# Fitting a minibinder to a Fur family regulator

This site mixes two kinds of chemistry. Leucines, isoleucines and aromatic rings offer greasy surfaces to cover, but lysine, arginine and glutamate lie among them. A binder must bury the first kind while leaving the second with water or a polar partner.

The target is a Fur family transcriptional regulator from Thermodesulfobacterium, or possibly one domain of it: MRHGGWCWKKHGFKECGLRKTQAREALIKLLSQTEGHLTAEEIFWKLKEVLPGIGLATVYRTLELLTQLGIIKKLDFQEGKARFEFIKQEERDHHHLICKVCGKIINYPPSEEYQVLKDLTQKIEQDFDFKVETLEIQAYGVCKDCKKP

The starting design is a helical minibinder of 81 residues: GDDDEDITDEDIEDFYELVRNFNTIYRIVIQAQGLTRLEDIERLRDKLLYHFFGMTFEEFRRLIRRFMKHERFREMLARLQ

Here is the predicted structure of the unmutated complex.
Amino acid sequence: MRHGGWCWKKHGFKECGLRKTQAREALIKLLSQTEGHLTAEEIFWKLKEVLPGIGLATVYRTLELLTQLGIIKKLDFQEGKARFEFIKQEERDHHHLICKVCGKIINYPPSEEYQVLKDLTQKIEQDFDFKVETLEIQAYGVCKDCKKP
Amino acid sequence: GDDDEDITDEDIEDFYELVRNFNTIYRIVIQAQGLTRLEDIERLRDKLLYHFFGMTFEEFRRLIRRFMKHERFREMLARLQ
């Protein structure tokens, strides 16, 4: 028996994953249009607005699959919950500033505006004979709102 | 052949929805990831078909050819753009 045959004919499109297509499509649309870093719970609440019958387990399974496929990226900011964002091929250097007081996450722009990071990358490659494929900076501190007296 | 005689209106609607969903996701991911190289685009196609729908690209093409024999499917597909 070959699964390379007519899966829909043998098992129906639902068993070939068709019944989950709405969740995948909606999640991909949501994340492709969002600049923020959403938790699974935040994604779930937003998806319920367009798919009222969606369950949280379906959201987690979909996020896991999309992460495995390299469509989205799972982020750990040491807050006990994973956050997710869409992967863009041109964004190799992606940096975050994390406020330890309020939890705000600020996207730091791509490295092309920050020549210093390019210089650091070159120095690393020279000093260690190492090819840098990605450089990601996570800075933990206190945001402007939280450091006010 | 004999497989064409077994294709129902429900099968046509189900396969059309699969094609619509695949095309929608495929276009969004290509655009959002900024894919421009053919090999990257084809690799994405193969990953989506396999992991979302359980089929290879060759199987997908065979299904398209079979369903293209049906006027209703051709009419529905024309609405995809």

All structures and binding effects here, however believable, are computed rather than measured. Every replacement is in the binder, and each mutant is compared with the parent sequence, meaning the best design so far.

## 1. Position 25

This mutant has asparagine in place of Ile25, which lies in the binder's second helix against target Glu25 and Ile28. It comes out ahead in the prediction and becomes the parent sequence. Asn25 touches only Ile28, while binder Asp14 gains a salt bridge to target Lys14 and binder Gln33 a hydrogen bond to the backbone of target Ile71. A polar amide may suit the neighborhood of a glutamate better than a hydrocarbon does.

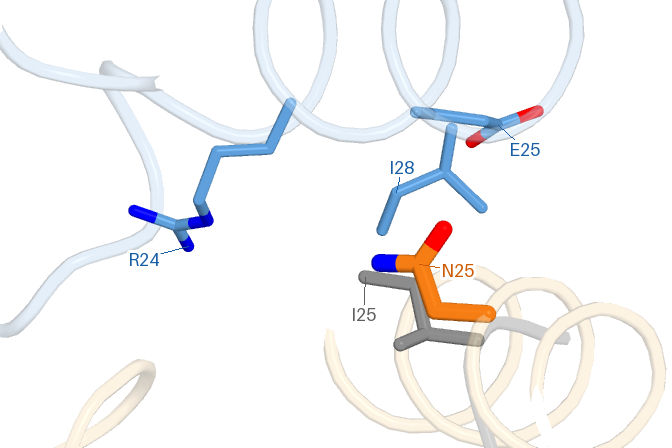
Asparagine (orange) in place of Ile25 (gray), with target Arg24, Glu25 and Ile28 (blue). In every panel, a dashed line is a polar contact in that particular model; only those that persist from model to model count as bonds in the text.

## 2. Position 55

Isoleucine goes in place of Met55, a loop residue with no lasting target contact. The prediction puts this mutant ahead, so Ile55 is carried forward. It makes no lasting contact either, and contacts elsewhere are both gained and lost. The branched side chain might steady the loop, but the interface offers no clear explanation.

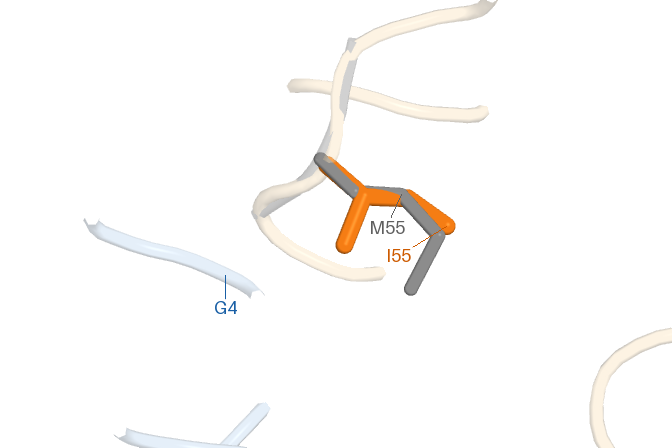
Isoleucine in place of Met55 near target Gly4, with the old binder overlaid on the new pose.

## 3. Positions 3 and 33

Here glutamine stands in place of Asp3, which is off the interface, and leucine in place of Gln33, which hydrogen-bonds to the backbone of target Gly70, Ile71 and Ile87. The pair comes out behind in the prediction. Leu33 rests on target Phe86 and keeps a backbone link to Gln89, but cannot make the amide's hydrogen bonds. That is the likelier cost, though neither replacement is tested alone.

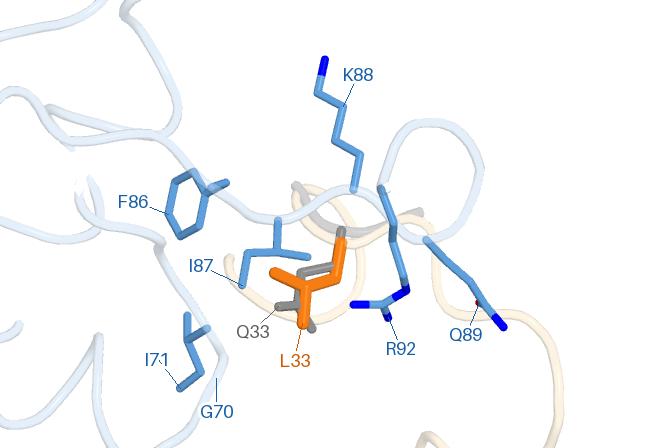
Leucine in place of Gln33, with target Gly70, Ile71 and Phe86 through Gln89.

## 4. Positions 15 and 55

The replacements are tyrosine in place of Phe15, which leans on target Phe13, and leucine in place of the noncontacting Ile55. In the prediction, the mutant falls behind. Neither new residue holds a target contact, so lost ring packing is a plausible cause, though the loop may also matter.

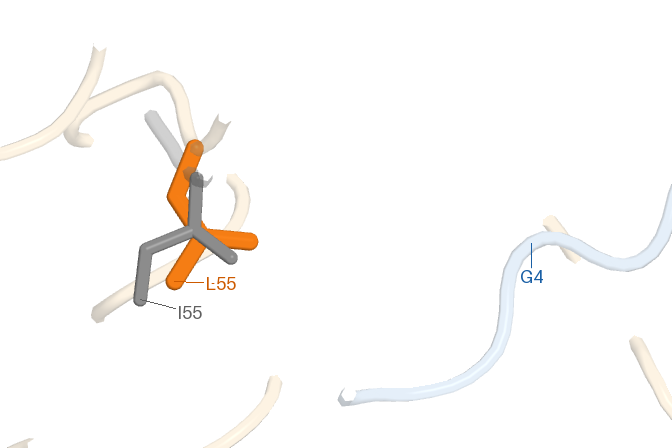
Leucine in place of Ile55, near target Gly4.

## 5. Position 43

Alanine goes in place of Arg43, whose positive charge in the third helix sits near target Arg92. The prediction is about level, and the parent sequence stays. Ala43 leaves the target untouched. The repulsion it removes is perhaps already softened by water.

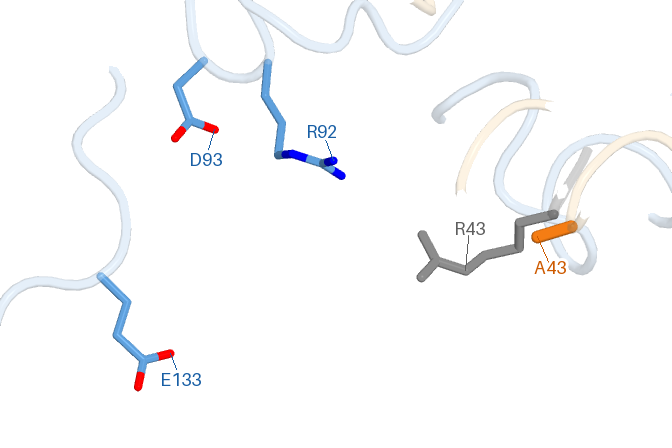
Alanine in place of Arg43, with target Arg92, Asp93 and Glu133.

## 6. Positions 15 and 52

This mutant carries leucine in place of Phe15, the partner of target Phe13, and tyrosine in place of Phe52, which nestles against target Arg24, Ile28, Leu65 and Leu66. It lands far behind in the prediction. No reliable binding arrangement emerges, so there are no new contacts to read, and either replacement could be responsible.

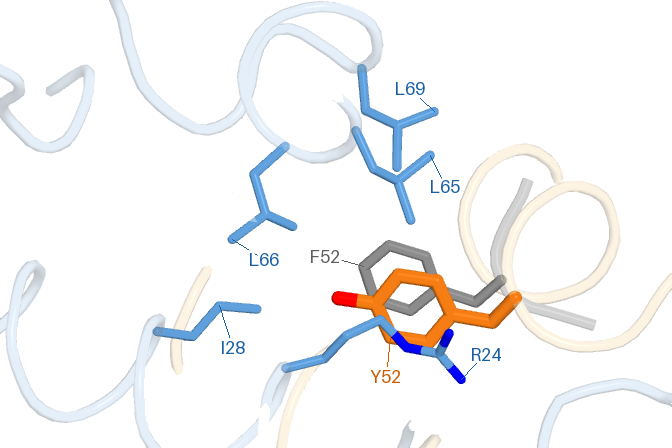
Tyrosine in place of Phe52, with target Arg24, Ile28, Leu65, Leu66 and Leu69.

## 7. Positions 15 and 47

Glutamine in place of Phe15 accompanies alanine in place of Lys47. The ring touches target Phe13, while the lysine hydrogen-bonds to the backbone of target Leu69 and lies near Arg92. The prediction leaves this mutant far behind. The binder shifts, Gln15 loses touch with the target, and Ala47 only grazes Leu69. Giving up two separate footholds probably costs more than any relief from repulsion.

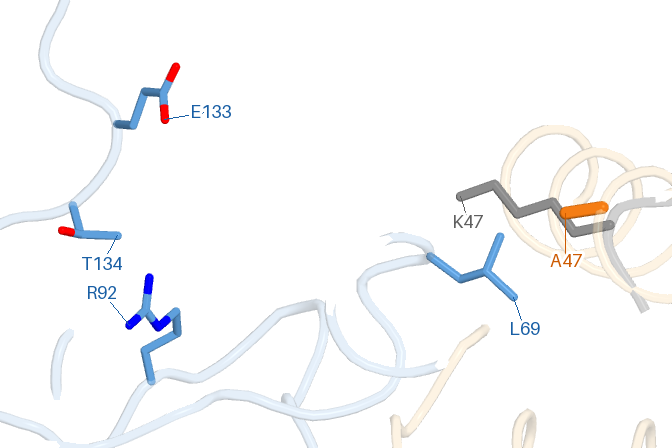
Alanine in place of Lys47, with target Leu69 and Arg92.

## 8. Position 59

Aspartate goes in place of Glu59, a fourth-helix residue with no regular target partner in the parent sequence. The mutant comes out roughly even in the prediction and is not kept. Asp59 also has no partner, so shortening this acid appears to matter little.

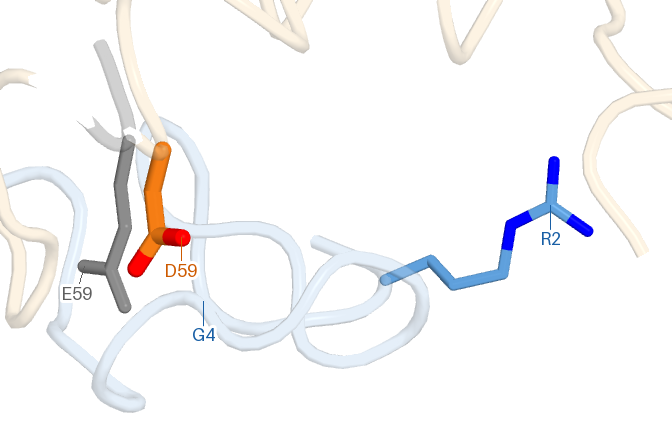
Aspartate in place of Glu59, near target Arg2 and Gly4.

## 9. Position 35

This mutant has histidine in place of Leu35, a loop residue resting on target Gln89. It trails far behind in the prediction. His35 loses that contact, while binder Val29 and Leu44 lose their packing on target Ile28 and Ile71, respectively. Leucine may therefore brace this end of the interface in a way a flat, polar ring cannot.

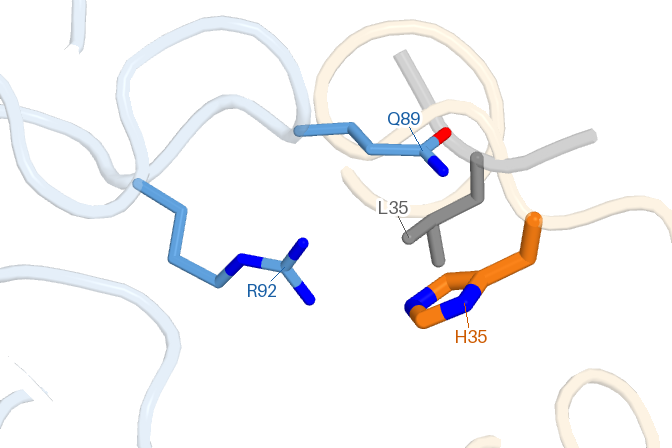
Histidine in place of Leu35, with target Gln89 and Arg92.

## 10. Position 54

Alanine stands in place of Gly54, a loop residue without a stable target contact. The result is behind in the prediction. Yet Ala54 reaches target Cys7, and contacts appear elsewhere too, so lost packing is no explanation. The loop may need a backbone shape that glycine adopts more easily.

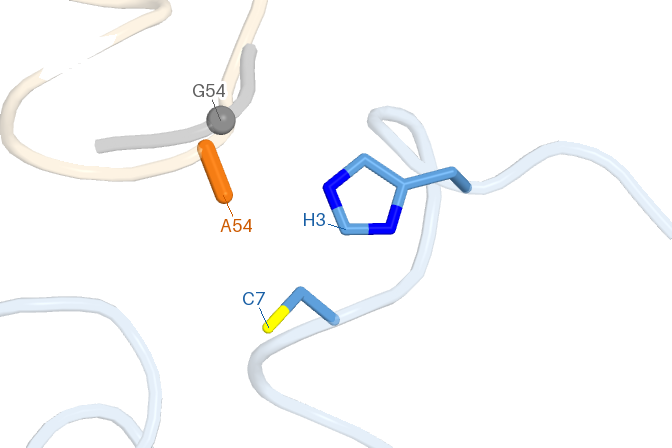
Alanine in place of Gly54, with target His3 and Cys7.

## 11. Positions 20 and 33

Lysine goes in place of Arg20, which forms a salt bridge with target Glu25, and aspartate in place of Gln33, which bonds to the backbone of target Gly70, Ile71 and Ile87. Together they come out far behind in the prediction, and no trustworthy complex results. Lysine keeps the charge, whereas aspartate is shorter than glutamine and cannot donate hydrogen bonds to backbone carbonyls. Asp33 is thus the stronger suspect, though it is not isolated.

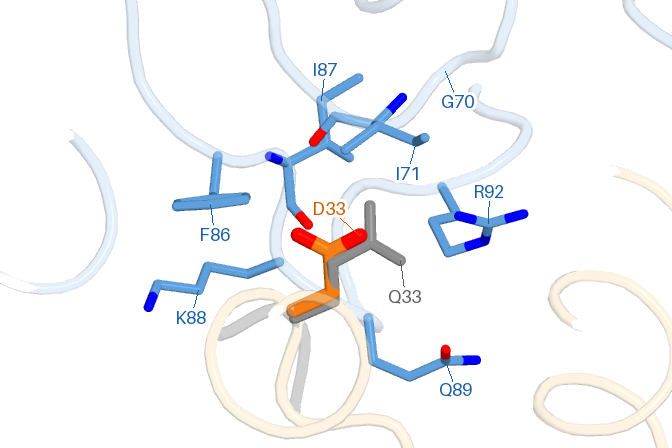
Aspartate in place of Gln33, with the mutant overlaid on the earlier pose beside target Gly70, Ile71 and Phe86 through Gln89.

## 12. Positions 2 and 55

The mutant combines threonine in place of Asp2 with valine in place of Ile55, neither of which normally touches the target. It roughly ties in the prediction, leaving the parent sequence unchanged. Thr2 stays off the interface and Val55 meets target Trp6. Valine branches near the backbone as isoleucine does, which may be what this loop prefers.

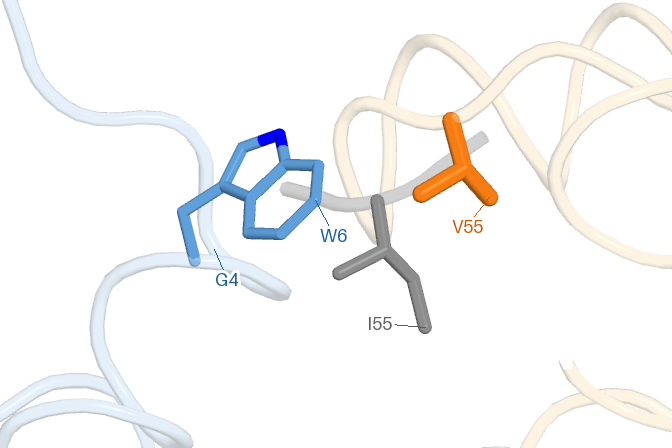
Valine in place of Ile55, with target Gly4 and Trp6.

## 13. Position 53

Tyrosine goes in place of Phe53, which sits in the third helix against target Thr21. In the prediction, this mutant drops far behind. Tyr53 still touches Thr21, but the binder settles into a different position. The likely reason is that the added hydroxyl cannot be accommodated in the original arrangement.

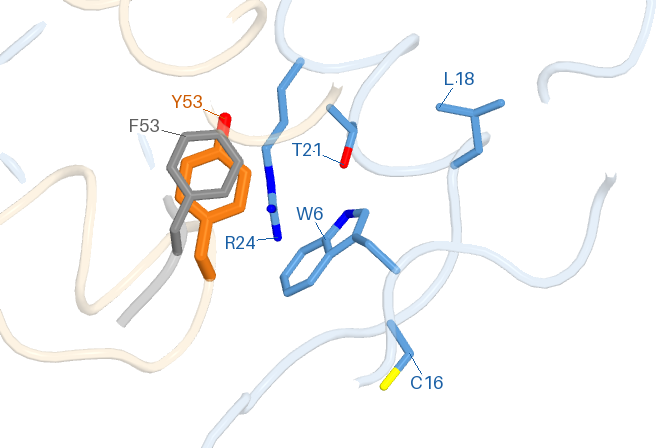
Tyrosine in place of Phe53, with target Trp6, Cys16, Leu18, Thr21 and Arg24.

## 14. Positions 3 and 29

Here glutamate stands in place of the noncontacting Asp3, and leucine in place of Val29, which covers target Ile28 and Ile71. The prediction shows no real change, and neither is retained. Glu3 remains off the interface. Leu29 adds target Phe86, but binder Leu44 loses target Ile71, suggesting an even trade of packing.

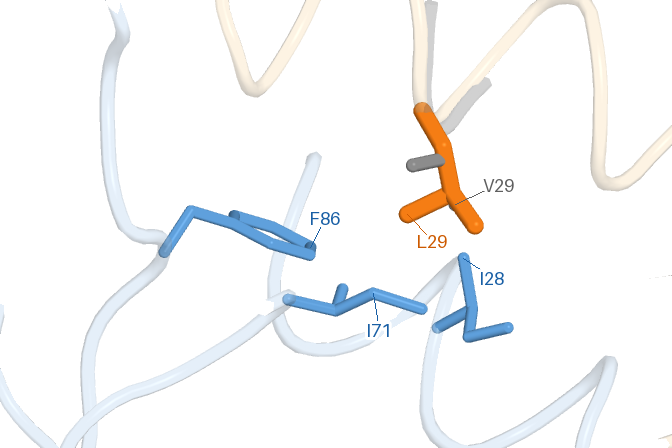
Leucine in place of Val29, with target Ile28, Ile71 and Phe86.

## 15. Position 52

Tyrosine in place of Phe52 now appears alone. The original ring contacts target Arg24, Ile28, Leu65 and Leu66, and its backbone hydrogen-bonds to Arg24. The mutant comes out far behind in the prediction, with no dependable binding arrangement. This largely hydrophobic pocket probably lacks room or a partner for a hydroxyl. The replacement is enough to account for mutant 6, leaving the effect of binder Leu15 unknown.

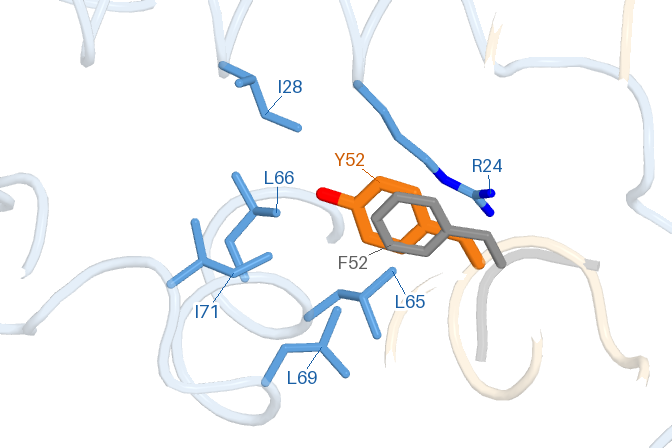
Tyrosine in place of Phe52, with target Arg24, Ile28, Leu65, Leu66, Leu69 and Ile71.

## 16. Positions 24 and 51

Glutamate goes in place of Thr24, which touches target Glu25, and glycine in place of His51, which rests on target Leu69. The pair moves ahead in the prediction and becomes the parent sequence. Glu24 forms a salt bridge with target Lys29, despite lying near the like-charged Glu25. Gly51 merely brushes target Leu65 and Leu69, while binder Phe52 gains Leu69 and loses its hydrogen bond to Arg24. The charge pair, the extra room for the ring, or both could explain the gain.

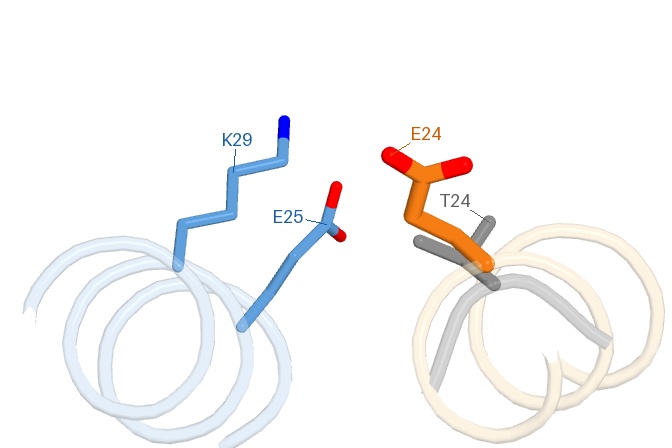
Glutamate in place of Thr24, with target Glu25 and Lys29.

## 17. Position 40

This mutant has asparagine in place of Asp40, a third-helix residue hydrogen-bonded to target Gln89. It runs about even in the prediction and is not adopted. Asn40 keeps the bond, which apparently needs no negative charge.

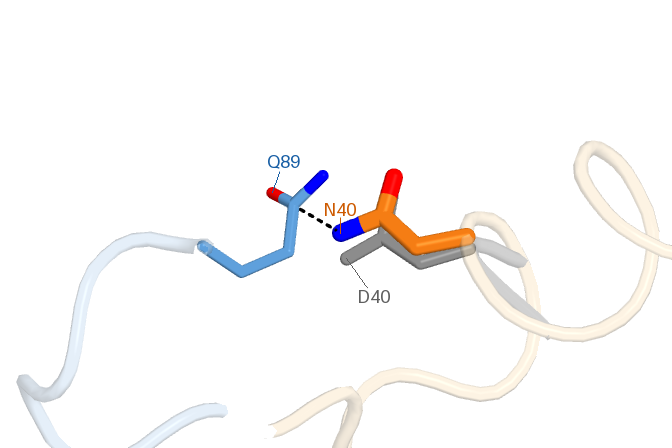
Asparagine in place of Asp40 beside target Gln89, with the old binder overlaid on the new pose.

## 18. Position 28

Phenylalanine stands in place of binder Ile28, which packs against the target's own Ile28 and Lys29. The prediction puts it far behind. The ring also reaches target Ser32, but binder Glu10 and Asp14 lose their salt bridges to target Lys14. Extra bulk may lever the far end of the helix out of position.

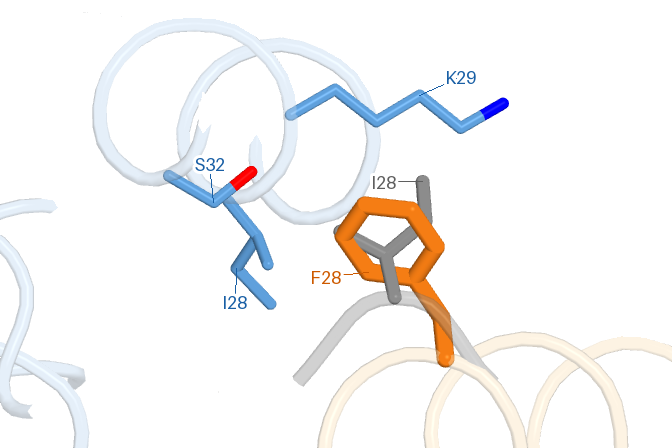
Phenylalanine in place of binder Ile28, with target Ile28, Lys29 and Ser32.

## 19. Positions 18 and 21

Valine goes in place of binder Leu18, which touches target Phe13, and serine in place of Asn21, which hydrogen-bonds to target Glu25 and the backbone of Thr21. The mutant comes out behind in the prediction. The binder shifts, Val18 only skims target Phe13 and Leu18, and Ser21 touches Thr21 without either hydrogen bond. Both side chains seem too short, though their effects cannot be separated.

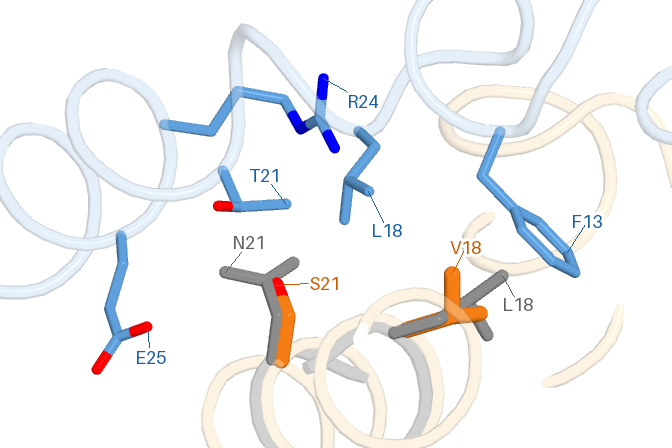
Serine in place of Asn21 and valine in place of Leu18, with target Phe13, Leu18, Thr21, Arg24 and Glu25.

## What this target wants from a binder

The best design is mutant 16, which carries Glu24, Asn25, Gly51 and Ile55. It comes out far ahead of the starting design in the prediction, with a confidently modelled interface.

Its sequence is: GDDDEDITDEDIEDFYELVRNFNENYRIVIQAQGLTRLEDIERLRDKLLYGFFGITFEEFRRLIRRFMKHERFREMLARLQ

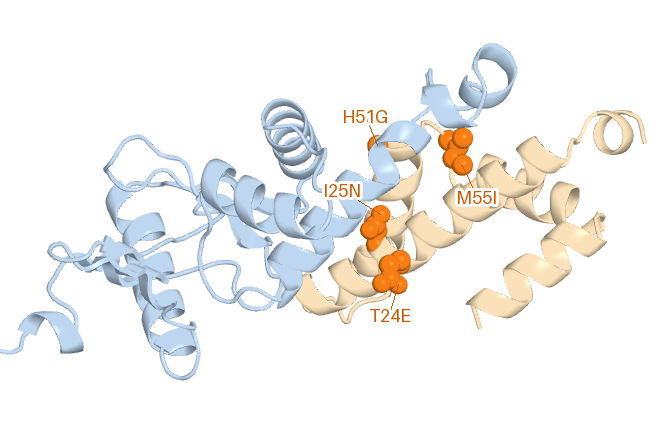
The final complex, with the target pale blue, the binder pale orange and side chains that differ from the start as orange spheres.

The predictions favor a closely fitted hydrophobic core. Binder Phe52 fills the pocket around target Ile28, Leu65, Leu66 and Leu69, and binder Phe53 covers target Leu18 and Thr21. Both do best without a hydroxyl. Isoleucine is preferred to phenylalanine at binder position 28, and leucine to histidine at 35. Binder Phe15 and Leu18 against target Phe13 also look worth keeping, although they are only changed alongside other residues.

Around that core, the predictions favor polar side chains with the right reach. Asparagine is preferred to isoleucine at binder position 25. Paired replacements support, less firmly, binder Asn21, Gln33 and Lys47 for hydrogen bonds to the target backbone, Arg20 opposite target Glu25, and Glu24 opposite target Lys29 together with a small residue at 51. In the binder's loop, glycine at 54 and isoleucine or perhaps valine at 55 fare best, while positions 40, 43 and 59 tolerate the replacements tried. Avoid adding bulk merely to touch more of the target, since a new contact can accompany weaker predicted binding.